# Fitting a helical binder to bacterial glutathione peroxidase

This site on a bacterial glutathione peroxidase poses a mixed chemical problem. A tryptophan, a leucine and prolines offer greasy surface, but they lie among charged side chains and polar groups that give up water at a cost. An 85-residue minibinder with two helices has to accommodate both.

The target sequence: MTIAEIDLLLIDGTQGALALTDSKVTLVVNVASQCGLTPQYEGLVRLHDTYLEKGLVVLGVPCNQFMAQEPGSHEEIATFCSNNYGVDFPMTEKIEVNGEGRHALYEALTPVADSEGHSGDIRWNFEKFLIGRDGAVIGRFSPTVEPGDEAIISAIEAALIA

The starting binder: DEEEELTYLERRVERIFGRIHDILRNIIDRIFDYLHERFAENGLIDPDELFVMKMMVYDPVGMIIYSPERRFRRLFRRLRRRLRR

Predicted complex (target, then binder):
């Protein structure tokens, strides 16, 4: 089973959030509206806009597991993202990324280590995973790595060429 | 004119808040780098637990900075509407 075949709803309730990632380079980010890192949405929109035509998908995954910083309904989340940051990349339904109720997407993602050697549980909002066109998880970036960081840009560009 | 002045003030406030945020993040980084070197490298503290503790400081600092920035944006929007009447 590839990541693209995993069932996950878009935030509007339609099927196939991960089918959008098929044959694309995908940056998956667990997100929250009430976090000190929420301004990272600005950089995520810029990545989406810059690389969309080259085959990048940014995928925002709302999650309420870190200090309950995403408590809103799907409608409230979508409205917040659009109004405050102009988010135009796909957003999924709210899921769990850690623990017994962890979604299958994050079961597939969390074995991969970042450059500092961290693998396993998601540490905070805005942890990032890069998935290649073939569905391989090729990068993991800690919450404090900004979307515009050279590490992320270089990894995206390398993945797009591959 | 008054619209240009509001734009300069908005940018200046954003730059000041950004600089304060950078200073605070650097302080947090130095403290937690020291704790990592002193206690995590020798196995006394789990480095992932220490990272979560760092985020418990990092996150509120971001909120403190960006909440006033958002309030200024809202204020400038109201003032611009008034000037256009």
């Amino acid at each position: 089973m590839t990541i693209a075949e995993i069932d996950l709803l878009l935030i509007d309730g339609t099927q196939g959030a991960l089918a959008l990632t098929d044959s694309k380079v995908t940056l998956v980010v667990n997100v929250a509206s009430q976090c000190g890192l929420t301004p990272q949405y600005e950089g995520l929109v810029r990545l989406h806009d810059t690389y969309l035509e080259k085959g990048l998908v940014v995928l925002g995954v709302p999650c309420n597991q870190f200090m309950a910083q995403e408590p809103g309904s799907h409608e409230e989340i979508a409205t917040f993202c659009s109004n405050n940051y102009g988010v135009d990349f796909p957003m999924t339904e709210k899921i769990e990324v850690n623990g017994e109720g962890r979604h299958a997407l994050y079961e597939a993602l969390t074995p991969v280590a970042d450059s500092e050697g961290h693998s396993g549980d998601i540490r905070w909002n805005f942890e990032k995973f890069l998935i290649g066109r073939d569905g391989a998880v090729i990068g993991r970036f800690s919450p404090t790595v900004e979307p515009g960081d050279e590490a992320i840009i270089s990894a995206i560009e390398a993945a797009l060429i591959a | 004119d008054e619209e240009e002045e509001l734009t300069y003030l908005e940018r200046r406030v954003e730059r000041i808040f950004g600089r304060i945020h950078d200073i605070l993040r650097n302080i947090i980084d130095r403290i937690f780098d020291y704790l990592h070197e002193r206690f995590a490298e020798n196995g006394l503290i789990d480095p992932d637990e220490l990272f979560v503790m760092k985020m418990m400081v990092y996150d509120p600092v971001g909120m403190i900075i960006y909440s006033p920035e958002r309030r200024f944006r809202r204020l400038f929007r109201r003032l611009r509407r008034r000037l256009r009447r």

All structures and outcomes here are model predictions, plausible but unverified by experiment. Each candidate is compared with the parent sequence, the best design so far.

## D59E + R73K

Does D59E + R73K increase binding, decrease it or leave it unchanged? Predicted binding decreases.

In the parent sequence, D59 on helix 2 rests against target C35 and W124 and hydrogen-bonds to target Q69, W124 and the G36 backbone. Binder R73 has no steady partner. The candidate cannot be placed reliably. Glutamate's extra carbon may overshoot that polar network, though R73K could contribute.

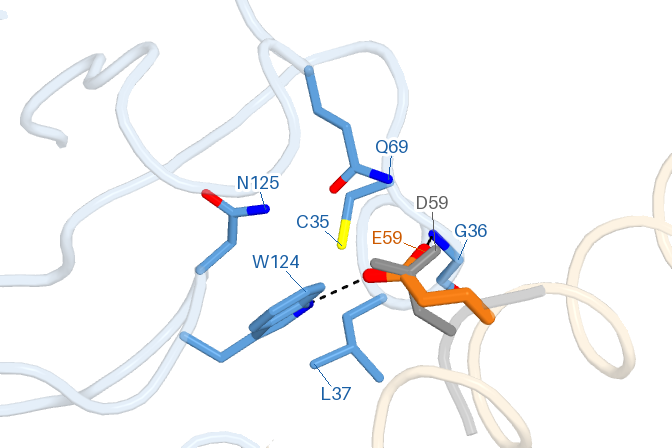
D59E near target C35, G36, Q69 and W124, with the old side chain gray, the new one orange and target residues blue. Only one of the repeated predictions is pictured each time, with dashes for its possible hydrogen bonds; the text goes by what most predictions agree on, which may be fewer bonds.

## D59E + M63R

Is D59E + M63R predicted to be the better binder? No, it is predicted worse.

Binder M63 lies along the target's Q34–G36 loop, a helical turn from D59. The new binding position is again uncertain. Both losses share D59E, which casts suspicion on glutamate without isolating it.

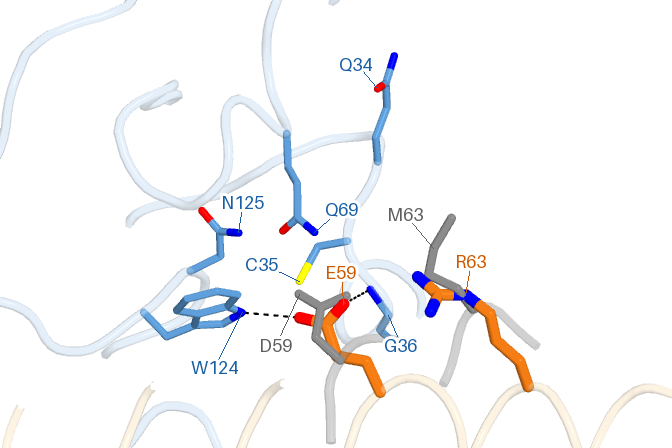
D59E + M63R near target Q34, C35, G36, Q69 and W124.

## D22R + R70L

Would D22R + R70L make a better or a worse binder? Neither; it is predicted comparable, and the parent sequence stays.

Binder position 22, on helix 1, has no lasting contact with either charge. On helix 2, position 70 trades a graze of target Y85 for one of N84. A salt bridge appears between binder R73 and target E42, without clear net benefit.

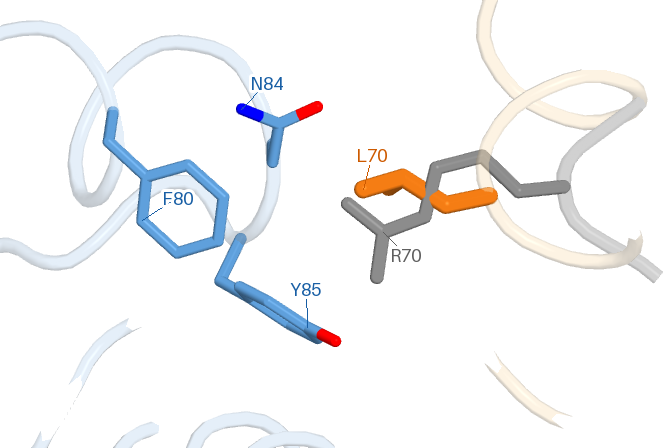
R70L near target F80, N84 and Y85.

## F51Y + M63F + R70Q

How does F51Y + M63F + R70Q affect the favorability of binding? It goes down in the model.

Binder F51 normally nestles against target R123, S142 and P143. The candidate adds a hydroxyl there, puts a rigid ring at position 63 and removes a charge at 70. With no dependable structure, the cause stays open.

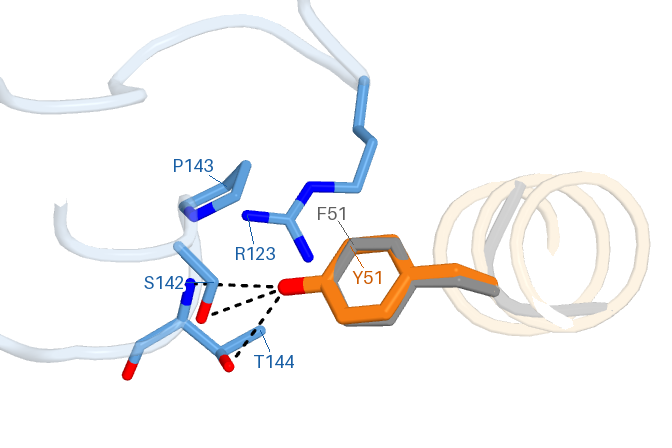
F51Y near target R123, S142, P143 and T144.

## M55W + Y66I

Is binding increased, decreased or unchanged by M55W + Y66I? It is predicted to decrease sharply.

On helix 2, M55 fits among target L37, W124 and T144, while binder Y66 covers target P39. No trustworthy arrangement emerges afterward. Tryptophan may be too bulky for a space that flexible methionine fills, although isoleucine could also hurt.

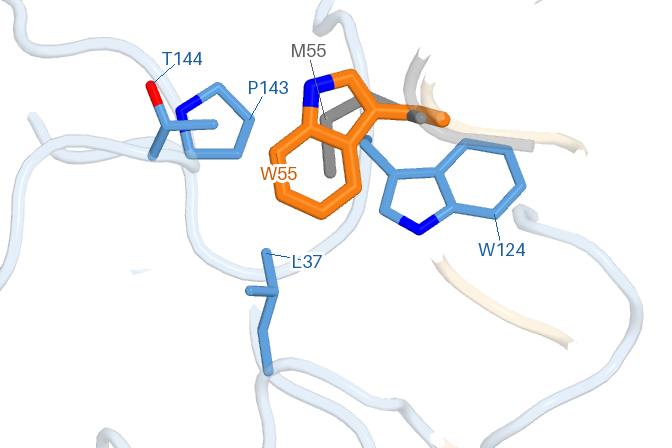
M55W near target L37, W124, P143 and T144.

## H21R + E69Q

Is H21R + E69Q expected to bind better? Yes, it is predicted better and becomes the parent sequence.

Neither binder position touches the target steadily, before or after. Elsewhere, binder Y66 gains packing against target T38, and binder R73 pairs with target E42. A more positive binder may suit the site's glutamates, but no direct contact explains the gain.

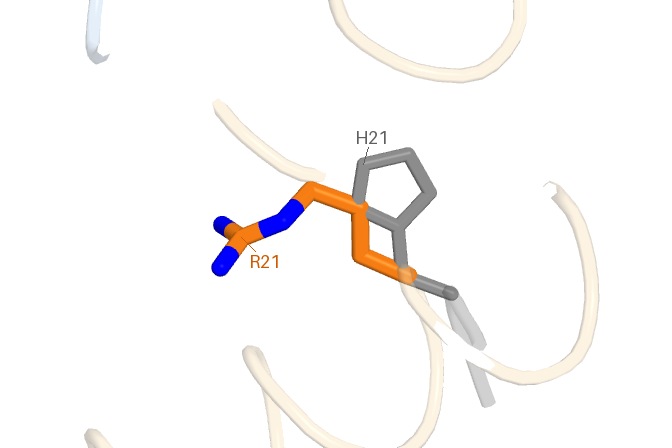
H21R, with no target residue close enough to draw.

## R25K + M55I + R73H

Does R25K + M55I + R73H give a better or a worse binder? A far worse one, by prediction.

In the parent sequence, R25 on helix 1 forms a salt bridge with target E146 and a hydrogen bond to the target's G36 backbone. The candidate has no convincing placement. Shorter lysine, mostly neutral histidine opposite target E42, or branched isoleucine beside target W124 could each be responsible.

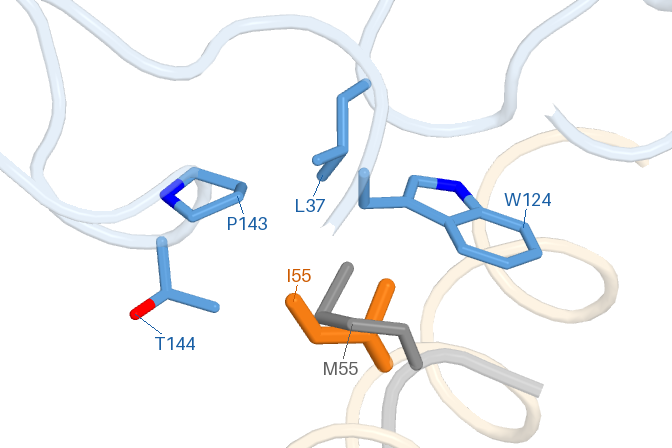
M55I near target L37, W124, P143 and T144.

## G18N + Y66L + R73K

What does G18N + Y66L + R73K do to the thermodynamics of binding? Computed favorability goes up, and all three substitutions carry forward.

Binder L66 keeps target P39 but gives up tyrosine's contacts with T38 and Y85, including a hydrogen bond. Binder K73 only brushes target E42, and N18 on helix 1 has no steady partner. Binder R70 now leans on target F80, while binder E14 comes near the like-charged target E42. These contacts do not readily explain the gain. Replacing glycine may steady helix 1.

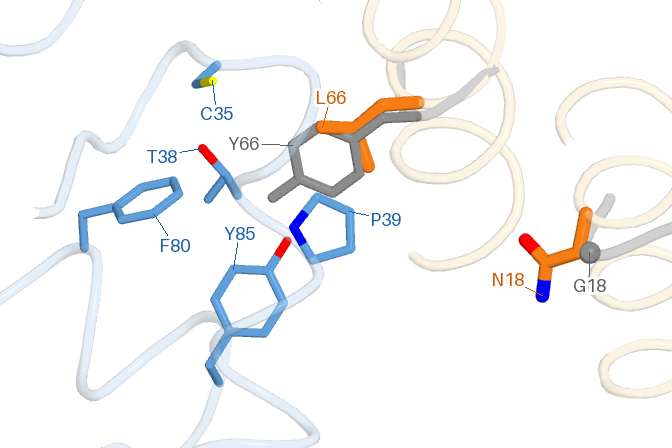
Y66L + G18N near target C35, T38, P39, F80 and Y85.

## D22R + R70L, revisited

Does D22R + R70L increase, decrease or preserve binding in this parent sequence? Predicted binding increases, and both substitutions are kept.

Binder L70 loses arginine's hydrogen bond to target Y85 but sits against F80 and N84. Binder R22 has no steady contact. Elsewhere, binder R21 meets target P39, binder F51 reaches target T144, and binder K73 hydrogen-bonds to the target's N84 backbone. This pair was neutral earlier, so its value appears to depend on the intervening substitutions.

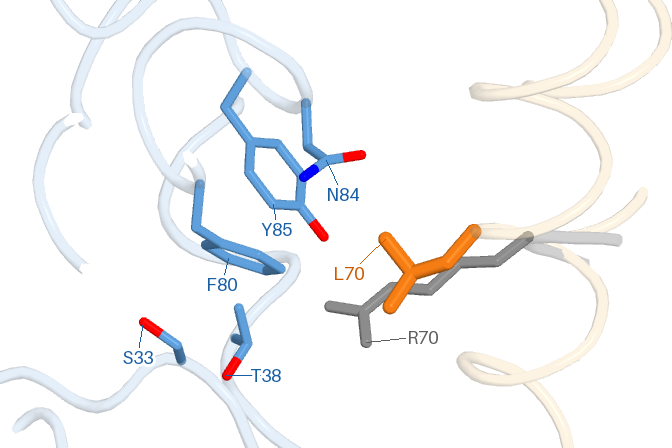
R70L near target T38, F80, N84 and Y85.

## R21D + K54M

Is R21D + K54M predicted to be the stronger binder? No, it is predicted weaker.

Short, acidic D21 loses the binder arginine's contact with target P39. Binder position 54 skims target T144 either way, but neighboring M55 stops packing there. Lost packing and added negative charge are both plausible costs.

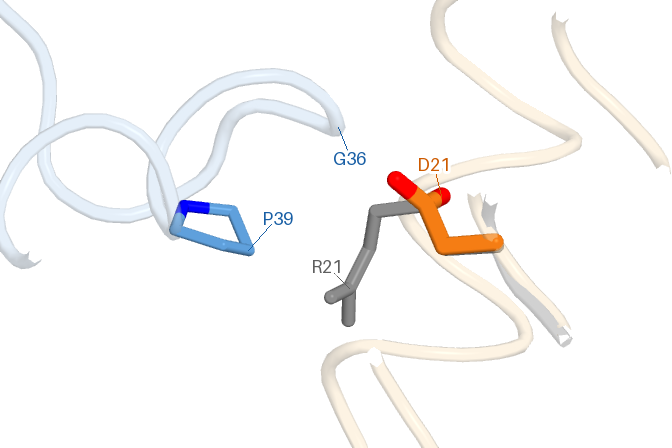
R21D near target G36 and P39.

## E14R + Y58V + L70Y

Would you expect a better or a worse binder from E14R + Y58V + L70Y? The prediction is a far worse one.

Reversing the charge opposite target E42 looks attractive. However, binder Y58 covers target L37 and T144, which small valine may fail to do, and tyrosine may crowd leucine's place by target F80. The modelled complex is too uncertain to separate these effects.

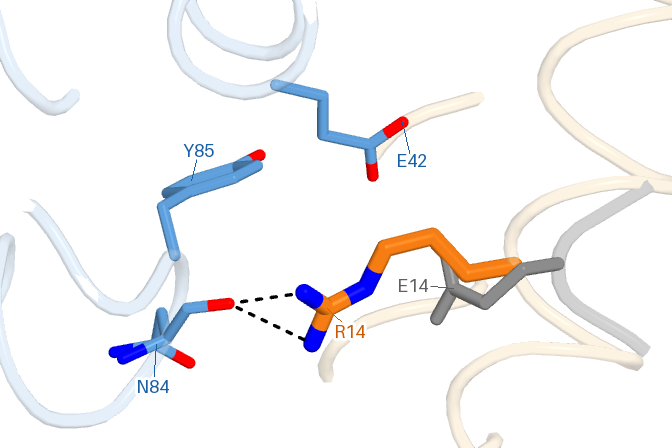
E14R near target E42, N84 and Y85.

## F51Y + Q69R

How does binding favorability respond to F51Y + Q69R? It is predicted to fall steeply.

Binder Y51 keeps target R123 and P143 and hydrogen-bonds to S142 and T144. Binder position 69 loses its faint touch on target E42. Farther away, binder R21 and L70 lose their packing against target P39 and F80, respectively, though the like-charge approach to E42 also disappears. Accommodating the hydroxyl may shift the whole binder, but Q69R could share the blame. New hydrogen bonds need not mean a better interface.

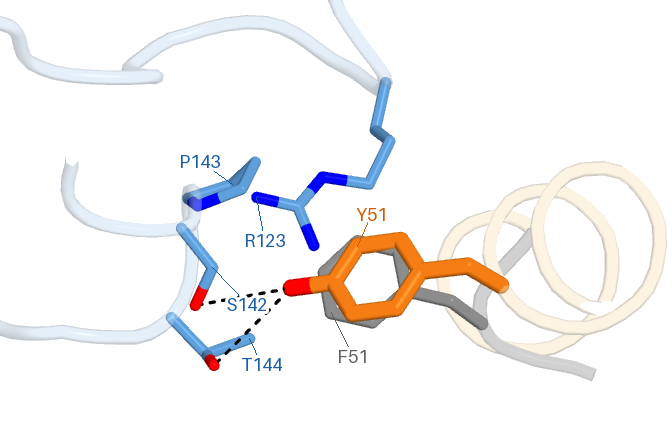
F51Y beside target R123, S142, P143 and T144.

## V52F

Does V52F raise binding, lower it or leave it alone? It raises predicted binding and joins the parent sequence.

On helix 2, V52 scarcely reaches target W124, whereas F52 packs against it. This lone substitution earns clear credit, probably because the larger ring buries more of the tryptophan.

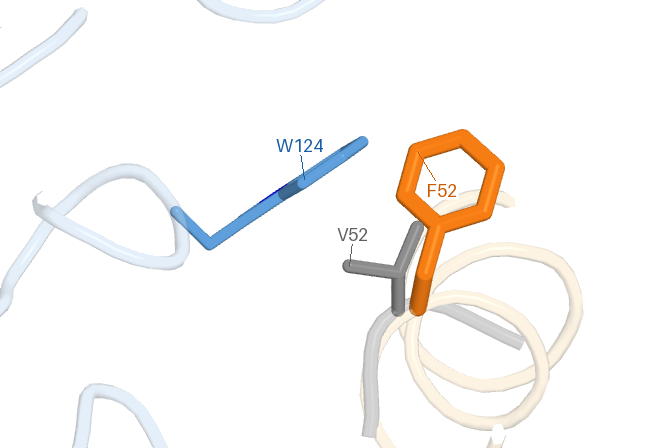
V52F near target W124.

## E37R

Is the E37R candidate predicted to bind better? No, it is predicted comparable and is not kept.

Neither side chain at this helix 1 position steadily contacts the target, which suggests that extra positive charge does not help everywhere.

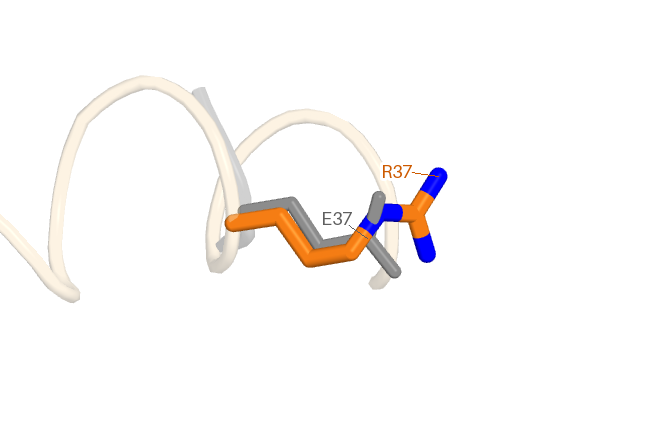
E37R, with no target residue close enough to draw.

## E14Q + R21M

Does E14Q + R21M make the binder better or worse? Far worse, according to the model.

Binder Q14 rests against target E42 without glutamate's repulsion. But binder M21 only grazes target G36 and P39, and binder L66 loses a contact with target T38 that the parent sequence had regained. Both candidates that replace R21 fare worse, hinting that its reach and charge matter, though neither isolates it.

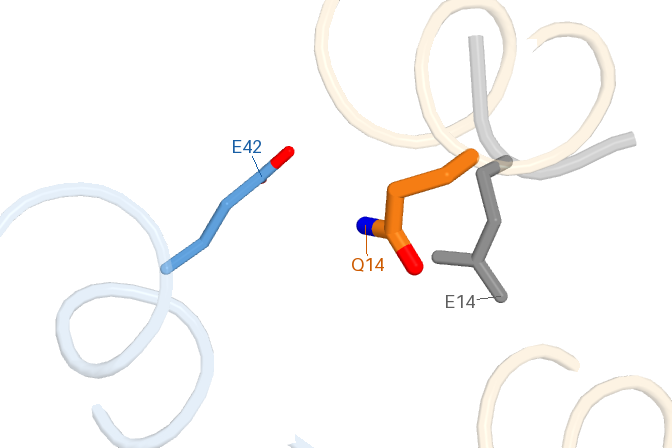
E14Q near target E42.

## R25Q + M63R

How is the favorability of binding affected by R25Q + M63R? It is predicted to go up, and both substitutions stay.

Binder Q25 surrenders the salt bridge to target E146 and lightly touches G36 and L37. Binder R63 keeps only target C35 from methionine's loop contacts. The gain is not explained by these contacts. Still, M63R is tolerated here, which adds to the suspicion that D59E drove their earlier joint loss.

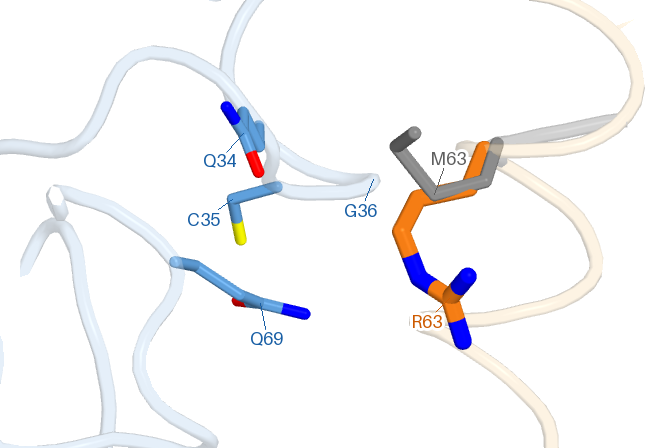
M63R near target Q34, C35, G36 and Q69.

## The resulting design

The best design overall: DEEEELTYLERRVERIFNRIRRILQNIIDRIFDYLHERFAENGLIDPDELFFMKMMVYDPVGRIILSPQLRFKRLFRRLRRRLRR

It carries G18N + H21R + D22R + R25Q + V52F + M63R + Y66L + E69Q + R70L + R73K. Its interface is confidently modelled, and it is predicted to bind far better than the start.

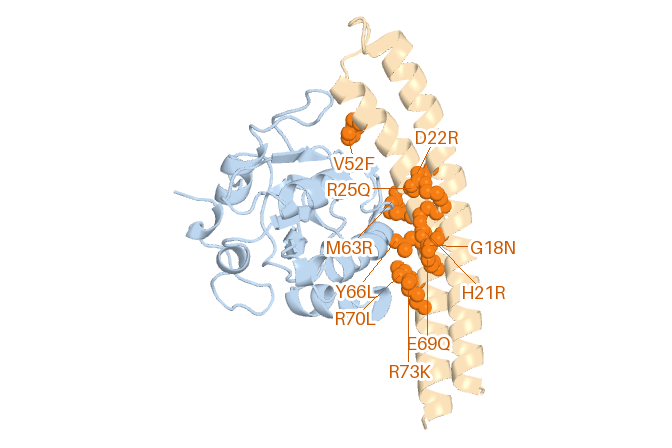
The final complex, with the target pale blue, the binder pale orange and side chains that differ from the start as orange spheres.

## What this target wants

The predictions favor a hydrophobic patch on helix 2. Binder F52, M55 and M56 surround target W124, binder F51 covers target R123, P143 and T144, and binder Y58 lies against target L37 and T144. Beside them, a short aspartate at binder position 59 hydrogen-bonds to target Q69 and the G36 backbone.

Farther along, binder leucines suit position 66, against target T38 and P39, and position 70, against target F80 and N84. The binder's long, basic K73 and R77 reach the target backbone at N84 and N83. Helix 1 contributes R21 against target P39, R22 in a salt bridge with target E146, and N18 in a hydrogen bond with target E42.

The predictions disfavor candidates that lengthen binder D59, put bulky or branched residues at 55, add a hydroxyl to F51 or replace R21. Each warning comes from combined substitutions, so these are changes to avoid provisionally until tested alone.